Client: The target is an HNH endonuclease from Caloramator, possibly just one domain of it. Which site does my 63-residue minibinder cover?

Target sequence: MFIDPKFKIALKCKECGKFKVFDIDLFKEKLGSFHCDCKNNILNYGIKGANIILEADCVFCNKKHRLKFKVRDIIEKPLKIINCPFTDFEIIFAGKNNSVDDIISKYESDMIELLKLLGFDIQVNLRRF

Starting binder: NQQEENKLFYADVRRFLAKAEKAKTREELIALMKDAIKKWIEEDRLKYLKGHSIFSKMKKLLN

Computed backbone of the complex, before any changes:
């Protein structure tokens, strides 16, 4: 039986507000730390037995969340979305191939579509990003 | 500091969603959305919602 241990994980940096996407290969590294371009440490992970433990700064509630999942539930699913337990906003996307990139693109497209529907100038307001 | 300002912003987003879910007419909902988005643009905060599901949630509420 073949298991692919590679996946992407994405979350927002609470300091700069941008999504950062990181590649993880659980056969190469059993622990890791990820930093934003602004140098803020935004995600740590470690393997303990059959589980992965994530420690993530949450932009929505401003707390560190220590989250535990079975490794199988992460690497065998195309996409897993993890919500902040206090605000119910989506804070972490984990997935295979382009699933993470695709969901982020969908949400950005929905933003553009809604702003146009409501009469906002997309080029002016999004250029500030 | 920036972390405290972000907390206040996301609390405002949550309050908006609670109001939007209780709107009784499409016109009320559109007005709530326009007012919130204008405020977030003026505060230079709209960029923090890029790539989040909130606009998908808003589209769903309009349907």
């Amino acid at each position: 039986m073949f298991i692919d241990p590679k996946f992407k994980i994405a979350l927002k940096c609470k300091e700069c507000g941008k999504f950062k996407v990181f590649d993880i290969d659980l056969f190469k590294e059993k622990l890791g730390s990820f930093h934003c371009d602004c140098k803020n440490n935004i995600l740590n992970y470690g393997i303990k037995g059959a589980n992965i433990i994530l420690e993530a700064d949450c932009v929505f509630c401003n707390k560190k969340h220590r989250l535990k999942f079975k490794v199988r539930d992460i690497i065998e699913k195309p996409l897993k979305i993890i919500n902040c337990p206090f605000t119910d906003f989506e804070i972490i996307f984990a997935g295979k191939n382009n699933s993470v990139d695709d969901i982020i693109s969908k949400y950005e497209s929905d933003m553009i579509e809604l702003l146009k529907l409501l009469g906002f100038d997309i080029q002016v307001n999004l250029r500030r990003f | 500091n920036q972390q405290e300002e972000n907390k206040l912003f996301y609390a405002d987003v949550r309050r908006f969603l609670a109001k939007a879910e209780k709107a009784k007419t499409r016109e009320e909902l559109i007005a709530l959305m326009k007012d919130a988005i204008k405020k977030w643009i003026e505060e230079d905060r709209l960029k923090y919602l890029k790539g989040h599901s909130i606009f998908s949630k808003m589209k769903k509420l309009l349907n």

Consultant: It covers a largely hydrophobic helical face, including the target's Met111, Leu114 and Leu115, and loops bearing Phe60, Asp88, Phe89, Glu90 and Phe120. Every structure and outcome here is computed, not measured.

Client: Each trial edits the parent, the best design so far. What does H52E do? This binder loop histidine rests against the target's Lys12 and Phe60.

Consultant: Predicted binding is stronger, so this becomes the parent. Glu52 keeps both contacts and adds a salt bridge to Lys12, the likely source of the gain.

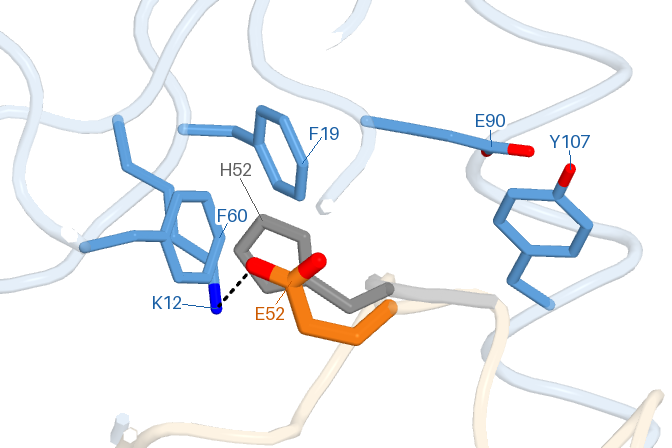
H52E near target Lys12 and Phe60, with the old side chain gray, the new one orange and target residues blue. These views use one predicted model apiece and draw its polar contacts as dashes; the text counts only contacts that most of the models share.

Client: And E52K, reversing the charge that pairs with the target's Lys12?

Consultant: The predicted effect is negative, and Glu52 stays. Lysine hydrogen-bonds to the target's Glu90 backbone but loses Lys12, which probably repels it.

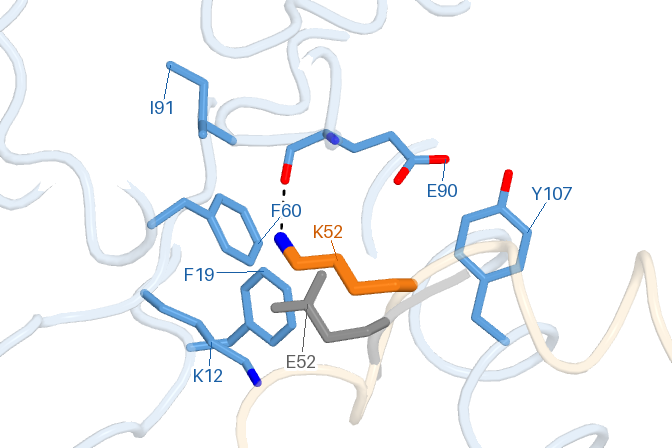
E52K with target Lys12, Phe60 and Glu90.

Client: What about E4S with E52Q? Glu4, in the first helix, has no steady target contact, while Glu52 has that salt bridge.

Consultant: Predicted binding is improved, and both edits carry forward. Ser4 makes no lasting contact either. Gln52 trades Lys12 and Phe60 for the target's Phe89 and Glu90, hydrogen-bonding to the latter's backbone, and binder Gln2 gains a bond to the target's Val59 backbone. This rearrangement may help, but neither edit is tested alone.

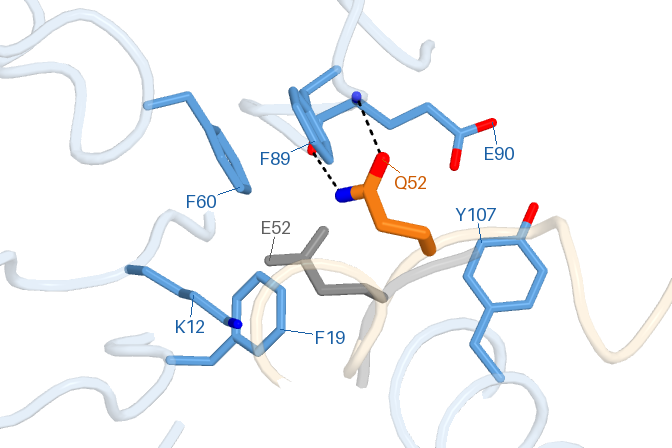
E52Q with target Lys12, Phe89 and Glu90.

Client: Next come K38Y and K59Y. Lys38, in the second helix, grazes the target's Phe120; Lys59, in the fourth, forms salt bridges with its Asp110 and Glu113.

Consultant: Predicted binding is essentially unchanged, so the parent stands. Tyr38 also only grazes Phe120, and Tyr59 lies against the target's Leu114, perhaps offsetting the lost bridges.

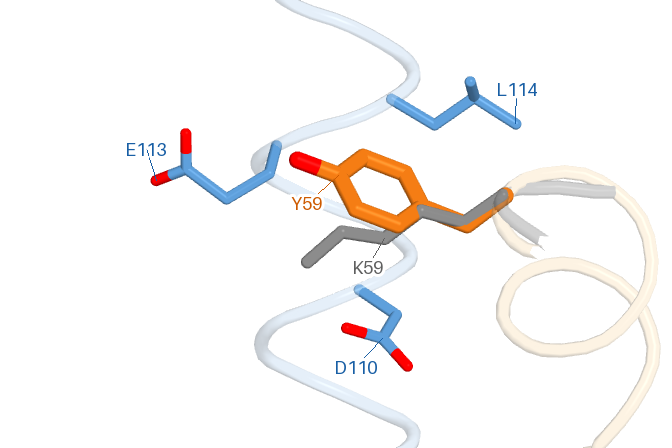
K59Y with target Asp110, Glu113 and Leu114.

Client: Does K38E matter, given that lysine's faint contact with the target's Phe120?

Consultant: The predicted effect is neutral, and the edit is dropped. Glu38 leans more fully on Phe120, but charge seems unimportant here.

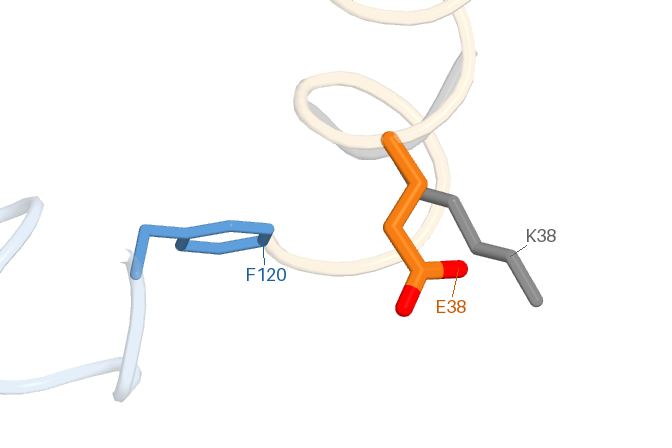
K38E beside target Phe120.

Client: How about I37A with L49V? Ile37, in the second helix, contacts the target's Leu115 and Phe120; Leu49, in the third, brushes its Phe89 and Met111.

Consultant: Predicted binding is weaker, so neither is kept. Ala37 no longer reaches Leu115, and Val49 only skims the target's Lys12. Less hydrophobic contact is a plausible cause, though either edit could be responsible.

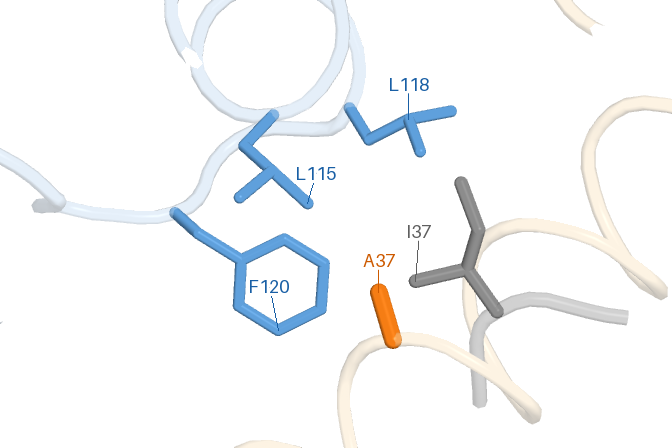
I37A with target Leu115, Leu118 and Phe120.

Client: And N6L with I30V? Asn6, in the first helix, hydrogen-bonds to the target's Phe60 backbone and touches Thr87 and Phe89. Ile30, in the second, just reaches its Leu118.

Consultant: The pair leaves predicted binding about level and is set aside. The binder repositions, Leu6 meeting the target's Val59 while Val30 stays marginal. New contacts may compensate for the lost hydrogen bond.

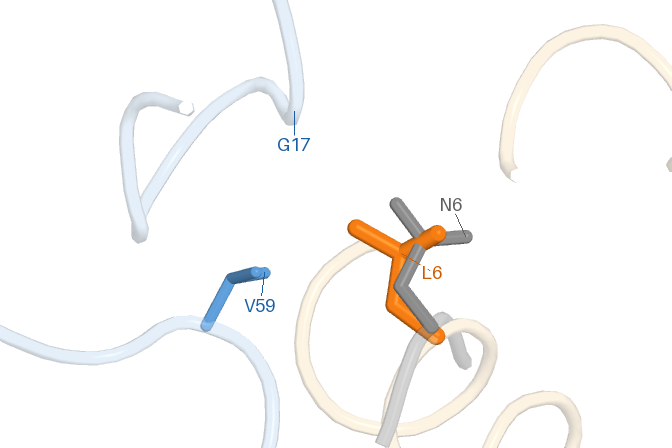
N6L with target Gly17 and Val59, the old binder overlaid on the new pose.

Client: What about N6Y with M33Q? Asn6 has that backbone bond, and Met33, in the second helix, lightly touches the target's Leu118.

Consultant: Predicted binding is much weaker, and the parent stays. No reliable placement emerges, so contacts cannot explain it. Tyrosine might crowd the target's loops, or glutamine might unsettle the binder's helices.

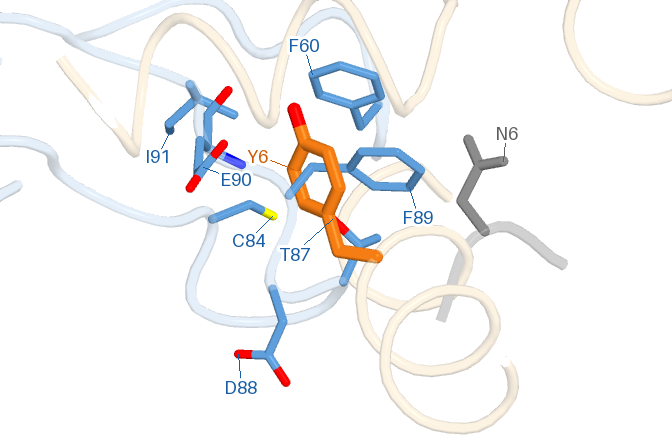
N6Y near target Phe60, Thr87 and Phe89, the variant overlaid on the parent's pose.

Client: And K38R, again at the lysine skimming the target's Phe120?

Consultant: Predicted binding is about the same, so Lys38 remains. Arginine makes equally faint contact, suggesting a tolerant position at the interface's edge.

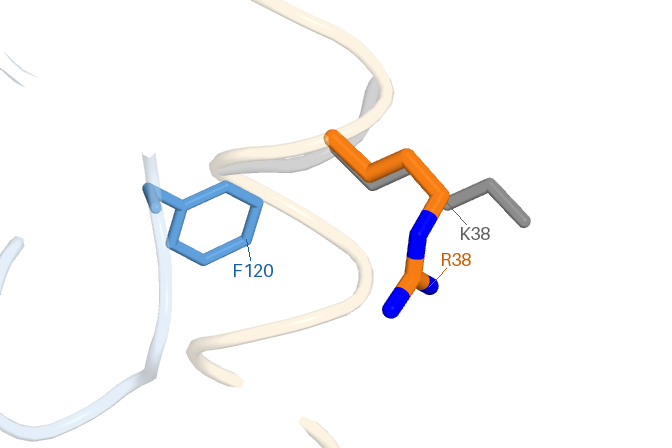
K38R beside target Phe120.

Client: What does Q52M do? Gln52 touches the target's Phe89 and bonds to its Glu90 backbone.

Consultant: The predicted effect is neutral, and Gln52 stays. The binder settles differently, with Met52 against the target's Lys12, Phe60 and Phe89. Hydrophobic contact apparently substitutes for the hydrogen bond.

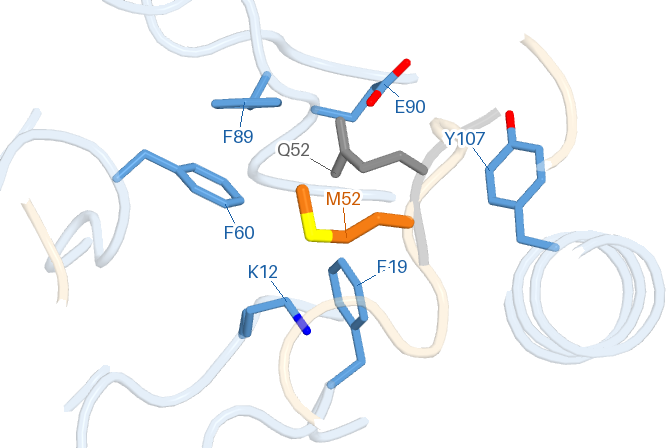
Q52M with target Lys12, Phe60, Phe89 and Glu90.

Client: And S53L? Ser53, starting the fourth helix, touches the target's Tyr107 and hydrogen-bonds to its Glu90 through both backbone and side chain.

Consultant: The predicted effect is strongly negative, so serine stays. Leu53 touches both residues, but the hydrogen bonds vanish and the binder moves. This spot probably needs a small polar group to partner Glu90.

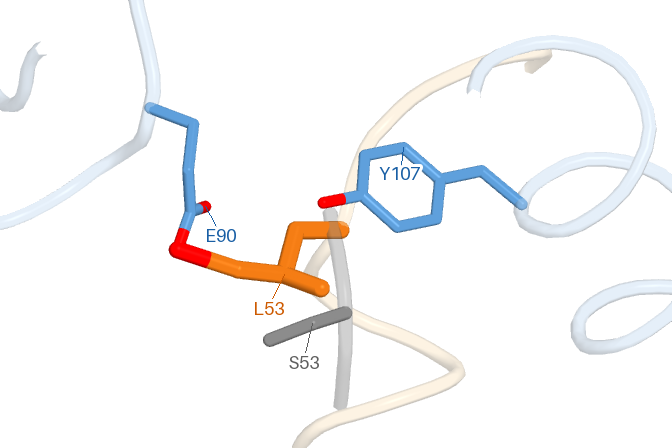
S53L with target Glu90 and Tyr107.

Client: What of I37V with Q52H? Ile37 contacts the target's Leu115 and Phe120, and Gln52 its Phe89 and Glu90.

Consultant: Predicted binding is sharply reduced, and both are discarded. In an altered pose, Val37 loses Leu115, while His52 leaves Glu90 for the target's Lys12, Phe19 and Phe60. Disturbing both patches may compound the cost, but their shares are unknown.

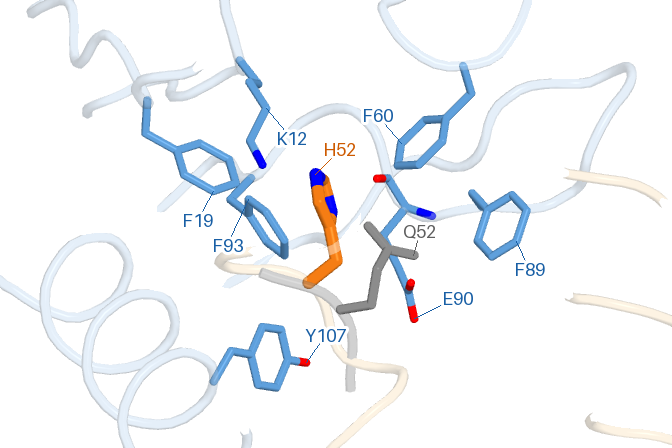
Q52H with target Lys12, Phe19, Phe60 and Glu90.

Client: And K50F? This loop lysine bonds through its backbone to the target's Lys12 and lies along Glu108, Met111 and Phe129.

Consultant: Predicted binding is weaker, so Lys50 stays. Phenylalanine keeps those contacts and adds the target's Leu126, yet plausibly suits the acidic Glu108 less than a positive charge does.

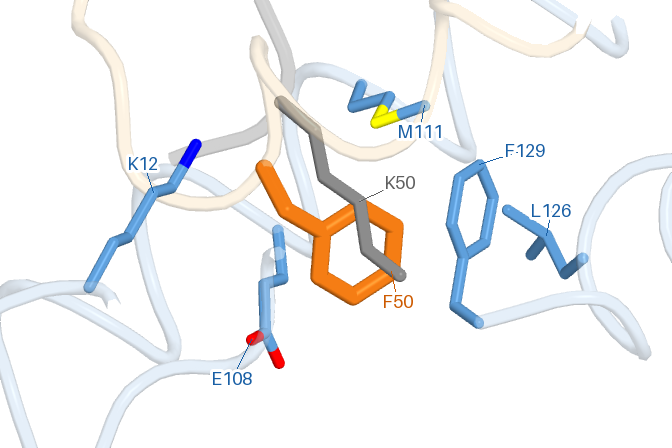
K50F with target Lys12, Glu108, Met111 and Leu126.

Client: What about I37Y, enlarging the residue against the target's Leu115 and Phe120?

Consultant: The predicted effect is negative, and Ile37 remains. Tyr37 keeps both neighbors and hydrogen-bonds to the target's Asn125, but the binder is displaced and its Gln2 and Gln3 lose contacts. The ring may be too bulky.

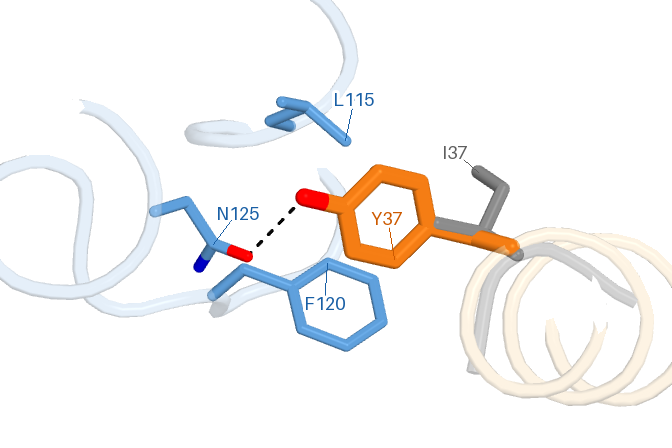
I37Y with target Leu115, Phe120 and Asn125, the old binder overlaid on the new pose.

Client: And I37T with K50R? Ile37 meets the target's Leu115 and Phe120; Lys50 meets its Lys12, Glu108, Met111 and Phe129.

Consultant: Together they leave predicted binding roughly unchanged, so the parent holds. Thr37 loses Leu115, while Arg50 forms a salt bridge with Glu108 and bonds to the target's Leu126 and Arg127 backbones. A gain may cancel a loss, though neither is isolated.

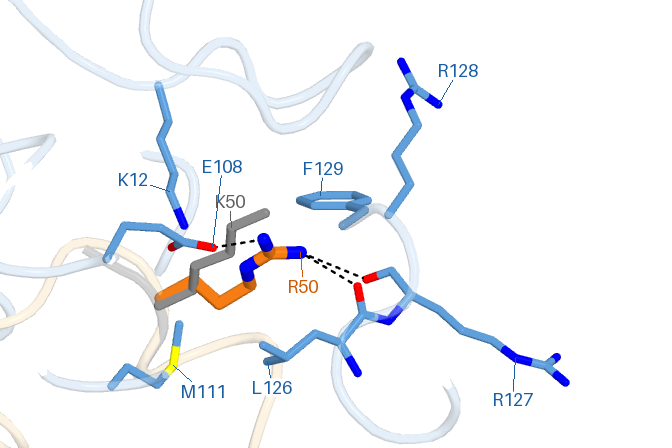
K50R with target Glu108, Leu126 and Arg127.

Client: How about Q3Y? Gln3, in the first helix, rests on the target's Cys61 and Phe86.

Consultant: The predicted effect is negligible, and Gln3 stays. Tyr3 keeps Cys61 and swaps Phe86 for the target's Lys63, apparently an even exchange.

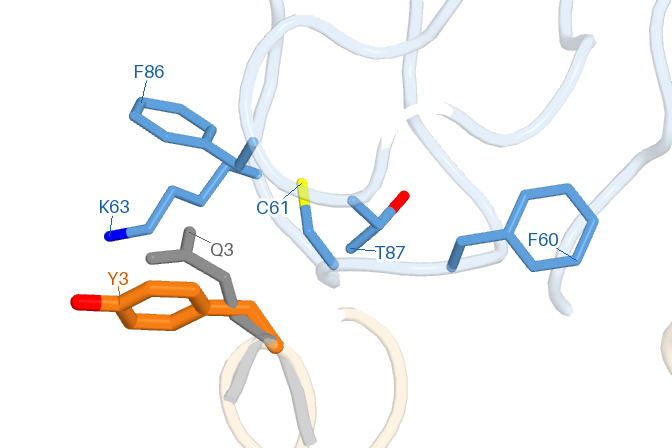
Q3Y with target Cys61, Lys63 and Phe86.

Client: And Y10R? Tyr10, also in the first helix, lies against the target's Asp88 and Phe89.

Consultant: Predicted binding is stronger, and this becomes the parent. Arg10 keeps both contacts, reaches the target's Thr87, and grips Asp88 with a salt bridge and a bond to its backbone. Matching that acidic loop's charge likely explains the gain.

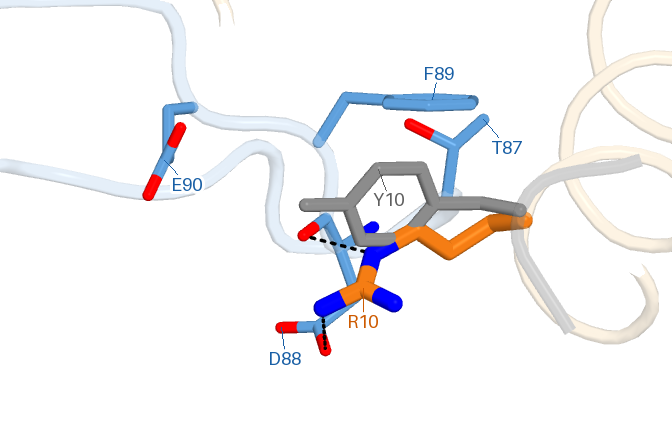
Y10R with target Thr87, Asp88 and Phe89.

Client: Which design is best overall?

Consultant: That last one, carrying E4S, Y10R and H52Q relative to the start. Its predicted binding is far stronger than the starting design's, and its interface is confidently modelled.

Final binder: NQQSENKLFRADVRRFLAKAEKAKTREELIALMKDAIKKWIEEDRLKYLKGQSIFSKMKKLLN

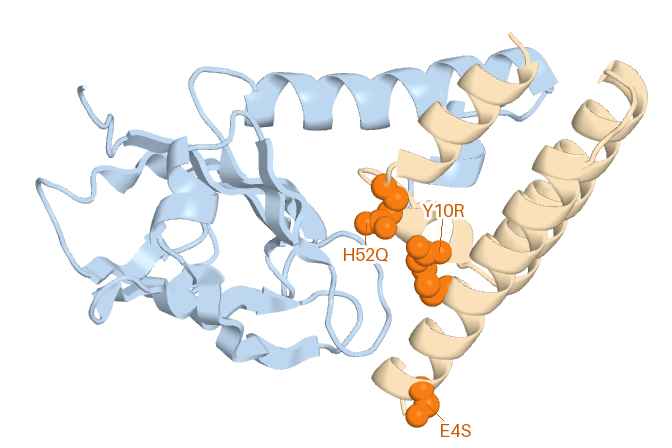
The final complex, with the target pale blue, the binder pale orange and side chains differing from the start as orange spheres.

Client: So what does this target want from a binder?

Consultant: The predictions favor polar partners for its acidic residues: arginine at binder position 10 for Asp88, serine at 53 for Glu90, and a positive side chain at 50 near Glu108. At 52, glutamine and methionine serve about equally.

They also favor a medium-sized hydrophobic residue such as Ile37 against the target's Leu115 and Phe120. Binder Ile41, Leu46, Phe55 and Met58 cover the rest of that hydrophobic face, though they are untested. Positions 3 and 38 appear tolerant.

The predictions argue against leucine at 53, lysine at 52, and aromatic rings at 37 or 50. Shrinking Ile37, histidine at 52 and tyrosine at 6 also warrant caution, though that evidence comes largely from paired edits. Extra contacts alone are not enough: the favored side chains match the local charge and fit the available space.